# Changes to a minibinder against a Vibrio DUF4262 protein

Target, a DUF4262 domain-containing protein from Vibrio: MNHITMRNMQIESVIKKHGIIIHGVSNFAYSTGMTNYGLPEIIITTMSQRTQAYLINHFFHKWLEEGVELKSVEPMFEKRDGSDALMKFEKLSVSGELTDKYVCQTIAYYQENFHLAQNGVSFVQLVFADHNDHYPDHPEYDHKGVPQKIFKKLTLN

Starting binder, 73 residues: MKIFFSIYIYVDDDDDDDDPLSAIKAFLKDFLDDDDDDDAEVEITKLGDNIFLVYIKDPDGIYVFRIFIYIIR

Co-folded model of the target and the binder:
Amino acid sequence: MNHITMRNMQIESVIKKHGIIIHGVSNFAYSTGMTNYGLPEIIITTMSQRTQAYLINHFFHKWLEEGVELKSVEPMFEKRDGSDALMKFEKLSVSGELTDKYVCQTIAYYQENFHLAQNGVSFVQLVFADHNDHYPDHPEYDHKGVPQKIFKKLTLN
Amino acid sequence: MKIFFSIYIYVDDDDDDDDPLSAIKAFLKDFLDDDDDDDAEVEITKLGDNIFLVYIKDPDGIYVFRIFIYIIR
């Protein structure tokens, strides 16, 4: 059995038994499985991979219990000065760079196992503010201190 | 709480890396946040030439990570 087939079987088994698997690549992580519960998948492109995995898993179980909440994110971490570390969800366009280069395992899983086109999968990005509470679209965002790839946001016409 | 994770480690063909355990150890060092107490329980099982299963249990037992590590050459 080749390595790709074994990997796909392992991924499928985890999702069937436990509902979610998280994929980590270098400096980002994203989920597969949340769509089966009517939830958006999550991608995170900053913080450690341990934090990424923890947060994705946390929001999966929270949203299963309480329903999806994207308008606000309760603080979960403190900055060095004791104030809240801020983060928010952004709805993403599921196209282009995101699907071509980043969330490949998730798109492939739903296409191969459910014949679901990529526009049948929703993604949100959990986005972190920097130490000055600026998000990446702010002119003074600290790109060097908190490098964070931002994907194209979903725009409703 | 059990967290299921697939890690994809891309290895440059130019590096002559004969031992995938070096890449796994580097990942584990970053993943465990430089904890110098060795208080996390870590088990590594080889599933194939480039496929490993890593179990990490925090000392308090609150979180258990089950991590498939794929070495991509």
């Amino acid at each position: 059995m080749n390595h790709i087939t074994m990997r796909n079987m392992q991924i499928e088994s985890v999702i069937k038994k436990h509902g979610i698997i998280i994929h980590g690549v270098s400096n980002f992580a994203y989920s597969t499985g949340m769509t089966n519960y009517g939830l958006p998948e999550i991608i995170i492109t900053t913080m450690s991979q341990r934090t990424q995995a923890y947060l994705i898993n946390h929001f999966f179980h929270k949203w299963l219990e309480e329903g999806v909440e994207l308008k606000s994110v309760e603080p979960m971490f403190e900055k060095r000065d004791g104030s809240d570390a801020l983060m928010k969800f952004e709805k993403l366009s599921v196209s282009g760079e995101l699907t071509d280069k980043y969330v490949c395992q998730t798109i492939a899983y739903y296409q191969e196992n459910f014949h679901l086109a990529q526009n049948g999968v929703s993604f949100v990005q959990l986005v972190f503010a920097d130490h000055n509470d600026h998000y990446p679209d702010h002119p003074e965002y600290d790109h060097k201190g908190v490098p964070q790839k931002i994907f194209k946001k979903l725009t409703l016409n | 709480m059990k967290i299921f994770f697939s890690i994809y480690i891309y290895v440059d063909d130019d590096d002559d890396d004969d031992d995938p355990l070096s890449a796994i150890k580097a990942f584990l060092k970053d993943f465990l946040d430089d904890d110098d107490d060795d208080d996390a329980e870590v088990e590594i099982t080889k599933l194939g030439d480039n496929i490993f299963l890593v179990y990490i249990k925090d000392p308090d037992g609150i979180y258990v990570f089950r991590i498939f590590i794929y070495i991509i050459r």

The binder's first strand pairs with a target strand, with backbone hydrogen bonds running from binder F4, S6 and Y8 to target I22 and G24. Two target helices border this pairing, one carrying R7, Q10, V14 and H18, the other Q49, R50, A53, Y54 and N57.

All structures and binding outcomes here are computed, not measured. Each variant is made from and compared with the working design, the best sequence up to that point.

## D58I+Y70I

For this binder, D58I+Y70I is predicted to hinder binding. Binder D58 gives up its salt bridge to target R50, although binder D36 and D60 form new ones. Isoleucine at 70 cannot reproduce tyrosine's hydrogen bond to target Q10 and only grazes target R7. Either loss could be responsible.

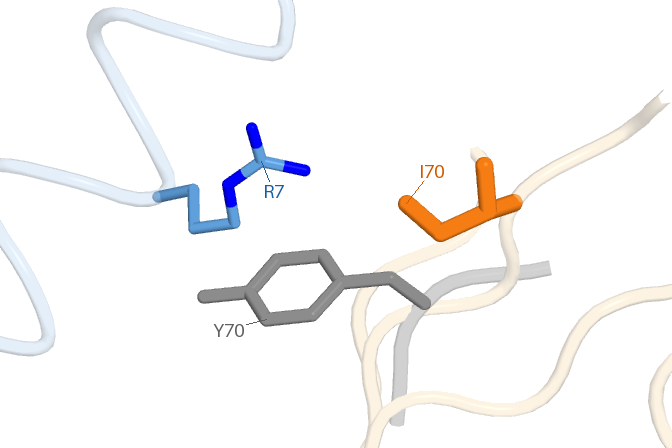
Y70I beside target R7, with the old binder laid onto the new pose, the old side chain gray, the new one orange and the target blue. In every panel, a dashed line is a polar contact in that particular model; the text counts only contacts that most of the models share.

## F31L+Y63R

The F31L+Y63R change badly hurts predicted binding. Binder L31 still rests against target R50, and binder R63 against target Y54. However, the new arginine puts a positive charge near target R50, so repulsion is a plausible contributor.

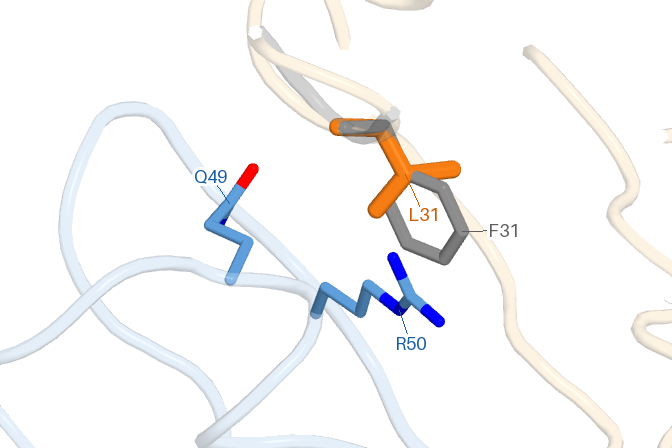
F31L with target Q49 and R50.

## Y10W+L32F

Predicted affinity after Y10W+L32F stands below that of the working design. Tryptophan makes fuller contact with target V25 than tyrosine does, while binder position 32 loses its faint touch on target R50. These small shifts do not explain the decline.

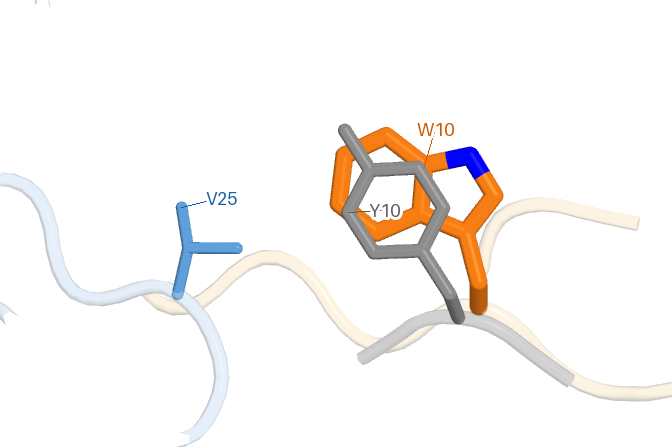
Y10W next to target V25.

## I3M+F4T

The modelled grip of the I3M+F4T variant loosens sharply. In the working design, I3 lies against target A53 and N57, and F4 covers target V14 and H18. The variant cannot be placed reliably, so its contacts are unknown; the original pair may help anchor this end of the strand.

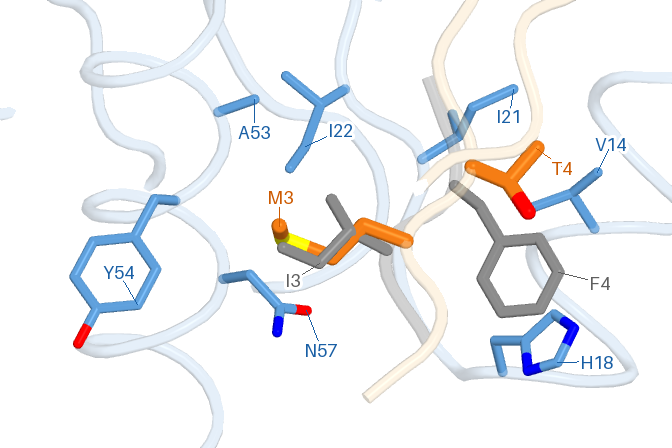
I3M+F4T with target V14, H18, A53 and N57.

## M1L+F31W

On this prediction, M1L+F31W would make binding weaker. Binder position 1 only brushes target N57 and H61 with either side chain. The larger ring at 31 keeps target R50 and adds target Q49, so the contacts offer no clear reason for the loss.

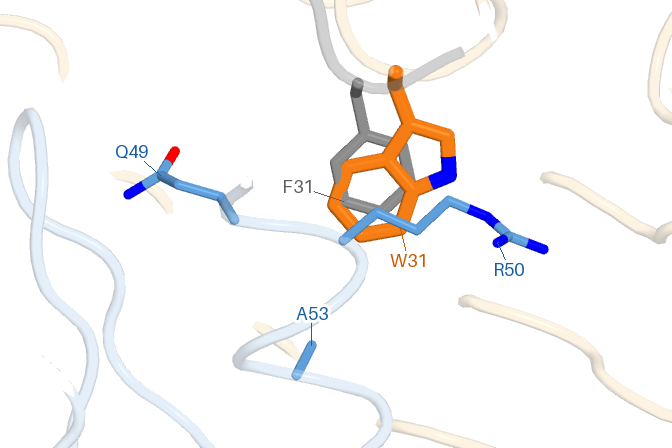
F31W among target Q49, R50 and A53.

## Y10M+F31L

The computed outcome of Y10M+F31L is a large loss of binding. Binder position 10 loses its light contact with target V25. L31 stays against target R50, but binder D58 and F65 both let go of that arginine, and binder F5 leaves target H23. This suggests a disturbed arrangement around target R50.

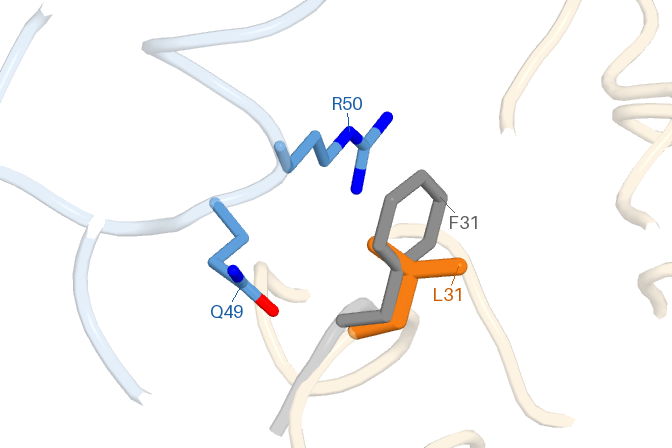
F31L beside target Q49 and R50.

## K2G+F68L

K2G+F68L is expected to hinder binding. Binder position 2 stays at the fringe, near target N57. Where F68 lies firmly against target Q10 and V14, leucine only skims them, and binder Y8 loses target R7. Poorer coverage of this helix may be the cost, though glycine could also loosen the strand.

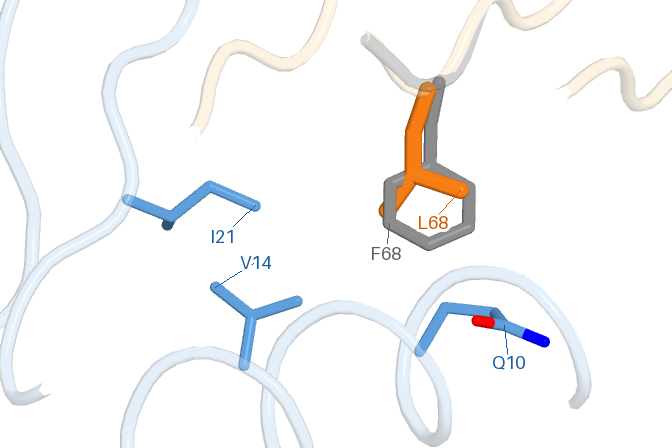
F68L with target Q10, V14 and I21.

## S6T+Y63R

The S6T+Y63R change hurts modelled binding. Threonine preserves the backbone hydrogen bonds to target I22 and G24 without adding packing, and binder I51 loses target M6. Binder R63 again sits near target R50, consistent with a penalty for bringing like charges together.

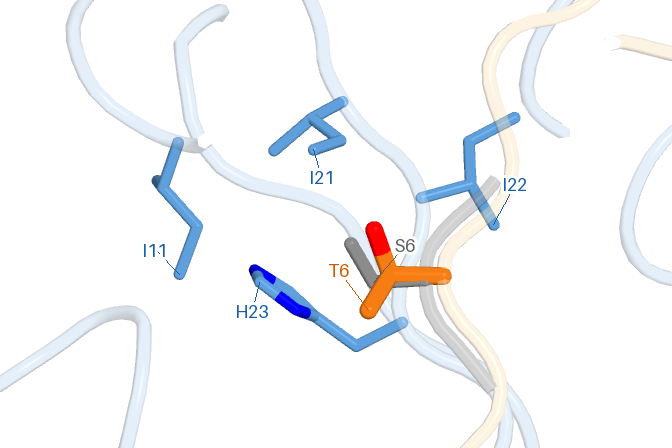
S6T with target I11, I21, I22 and H23.

## F4L+I7N

Predicted affinity after F4L+I7N stands far below that of the working design. The changes remove the ring lying on target V14 and H18 and put a polar amide where isoleucine meets target G24. No dependable binding mode emerges. Asparagine is a poor strand former, so either change could undermine the pairing.

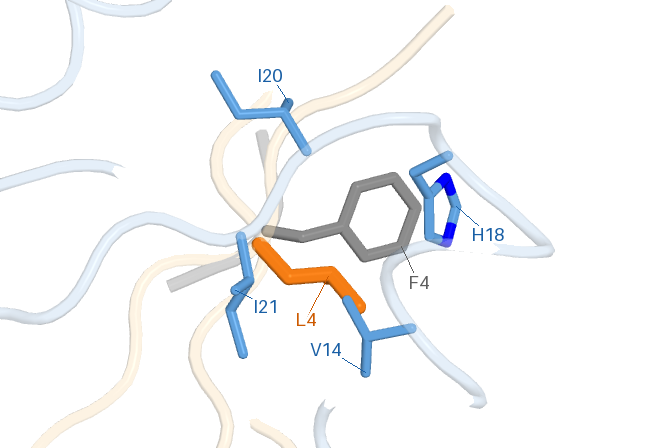
F4L with target V14, H18, I20 and I21.

## S6I+F68Y

The modelled grip of the S6I+F68Y variant tightens. Binder S6 offers only backbone hydrogen bonds to target I22 and G24; isoleucine keeps these and nestles among target R7, I11, I21 and H23. Binder Y68 meets target Q10 and V14 just as phenylalanine does.

A branched, strand-favoring side chain filling a partly hydrophobic recess is a plausible explanation, but neither change is tested alone. Both pass into the working design.

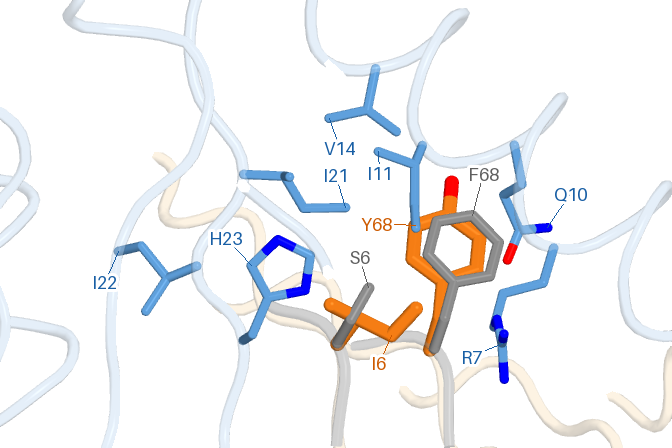
S6I+F68Y with target R7, Q10, I11, V14, I21 and H23.

## I3P+I6M

On this prediction, I3P+I6M would make binding much weaker. Methionine at binder position 6 keeps target R7 and I11 but loses target I21 and H23. Proline at 3 drops the contact that I3 makes with target Y54 in the working design, and its constrained backbone suits strands poorly. New hydrogen bonds from binder M1 and Y70 do not compensate.

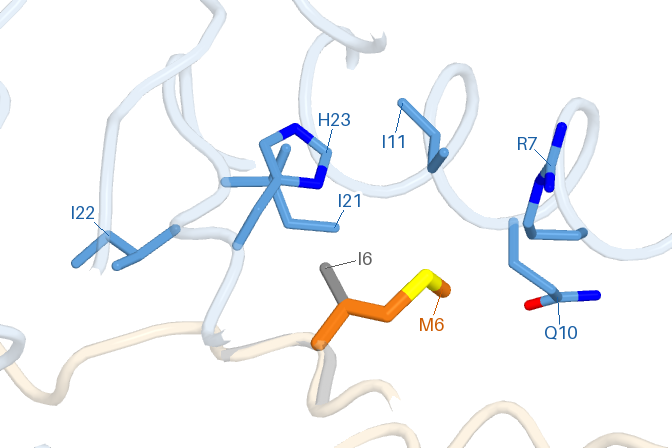
I6M with target R7, I11, I21 and H23.

## F4A+I7M

The computed outcome of F4A+I7M is a loss of binding. Alanine retains the backbone bond to target I22 but cannot reach target V14 and H18. Binder M7 extends its contacts beyond target G24 to V25 and Q49, which may partly offset the missing ring.

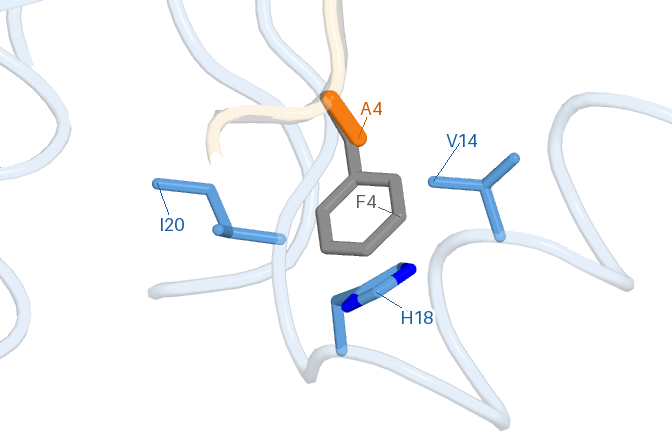
F4A near target V14, H18 and I20.

## D34E+N50L

For this binder, D34E+N50L is predicted to be roughly binding-neutral. Neither original residue touches the target consistently. E34 gains a hydrogen bond to target S48 and L50 grazes target H3, but such peripheral contacts seem to add little. Neither change is kept.

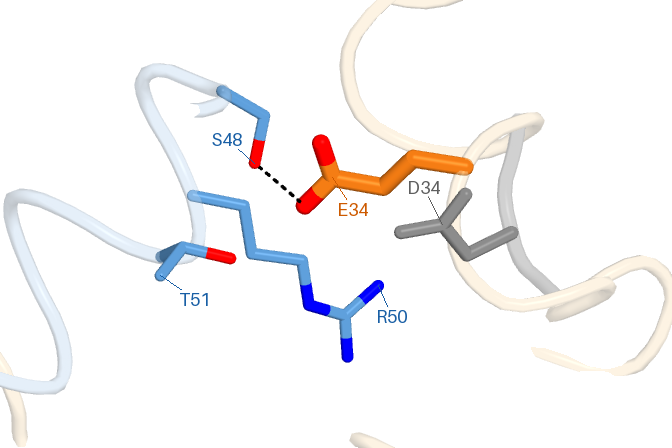
D34E with target S48, R50 and T51.

## K2S+F31Q

The K2S+F31Q change hurts predicted binding. Binder position 2 still hardly meets target N57. Glutamine at 31 contacts target Q49 instead of R50, which binder L32 now touches. An aromatic face may suit that arginine better than this replacement arrangement.

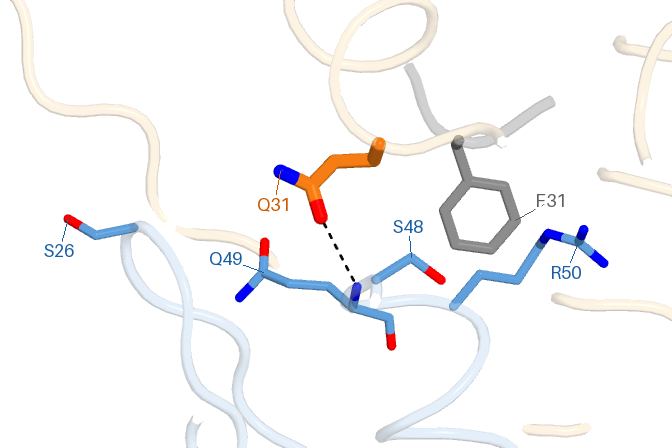
F31Q with target S26, S48, Q49 and R50.

## F4E+Y8L

Expected affinity after F4E+Y8L falls far below that of the working design. Binder Y8 ordinarily touches target R7, H23, V25 and Q105 and hydrogen-bonds to that histidine. Leucine has neither its ring nor its hydroxyl, while E4 brings charge to a position facing hydrophobic target V14. Both could matter, but the variant's placement is too uncertain to tell.

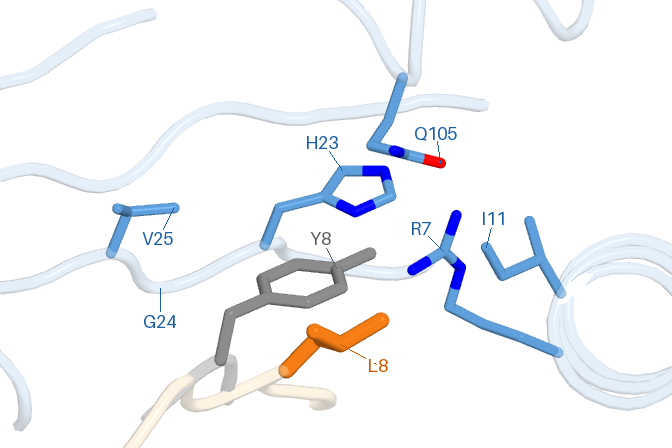
Y8L, laid onto the earlier design's pose, with target R7, H23, V25 and Q105.

## F5M+R66N

The predicted grip of the F5M+R66N variant tightens. Methionine keeps target I22 and A53 but gives up phenylalanine's contacts with target H23, G24 and Q49. Binder F31 picks up target Q49, binder Y68 loses target V14, and position 66 has no lasting target contact before or after.

The contacts do not account for the gain. A flexible side chain at 5 might fit more easily, or removing a positive charge might help near a site bearing arginines. Both changes join the working design.

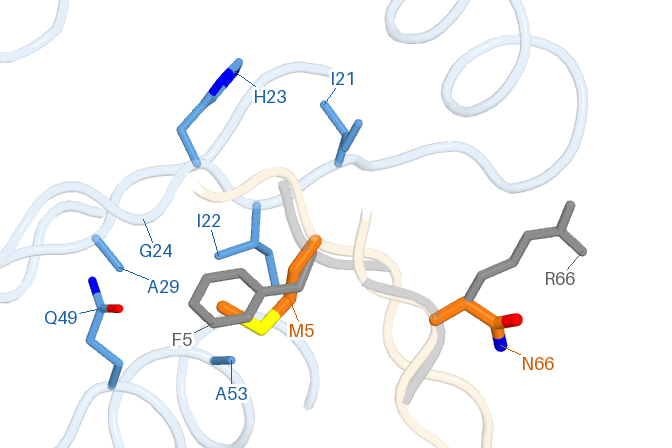
F5M+R66N with target I22, H23, G24, Q49 and A53.

## The final design: F5M+S6I+R66N+F68Y

The best design overall is predicted to bind far better than the starting binder, and its interface is modelled with confidence.

Final sequence: MKIFMIIYIYVDDDDDDDDPLSAIKAFLKDFLDDDDDDDAEVEITKLGDNIFLVYIKDPDGIYVFNIYIYIIR

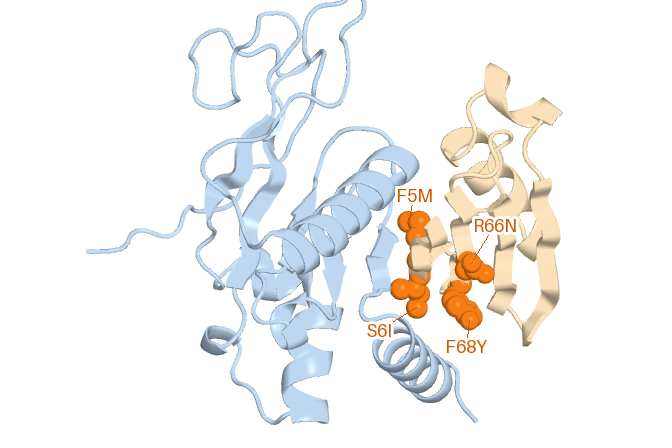
The whole final complex, with the target pale blue, the binder pale orange and side chains that differ from the start as orange spheres.

## What this target wants from a binder

The predictions favor a strand that pairs with target I22 and G24 through binder positions 4, 6 and 8. The preferred side chains are an aromatic ring at 4 for target V14 and H18, isoleucine at 6 for the recess by target I11 and I21, and tyrosine at 8 for target H23. Hydrophobic binder residues I3, M5 and I7 line the strand's other face.

Around this core, the favored design surrounds target R50 with binder F31, F65 and the acidic D58. Binder tyrosines cover the helices: Y63 on target Y54, Y68 on target Q10, and Y70 on target R7 with a hydrogen bond to Q10.

Because changes come in pairs, advice on any single position is an inference. The predictions disfavor variants that remove the rings at binder positions 4, 8, 68 or 70, replace F31 with leucine, glutamine or tryptophan, or place arginine at 63 near target R50. Variants with glycine, proline or asparagine in the pairing strand also fare poorly. Extra contact alone is an unreliable guide, since variants with larger rings at 10 or 31 touch more of the target there and are still predicted to bind less well.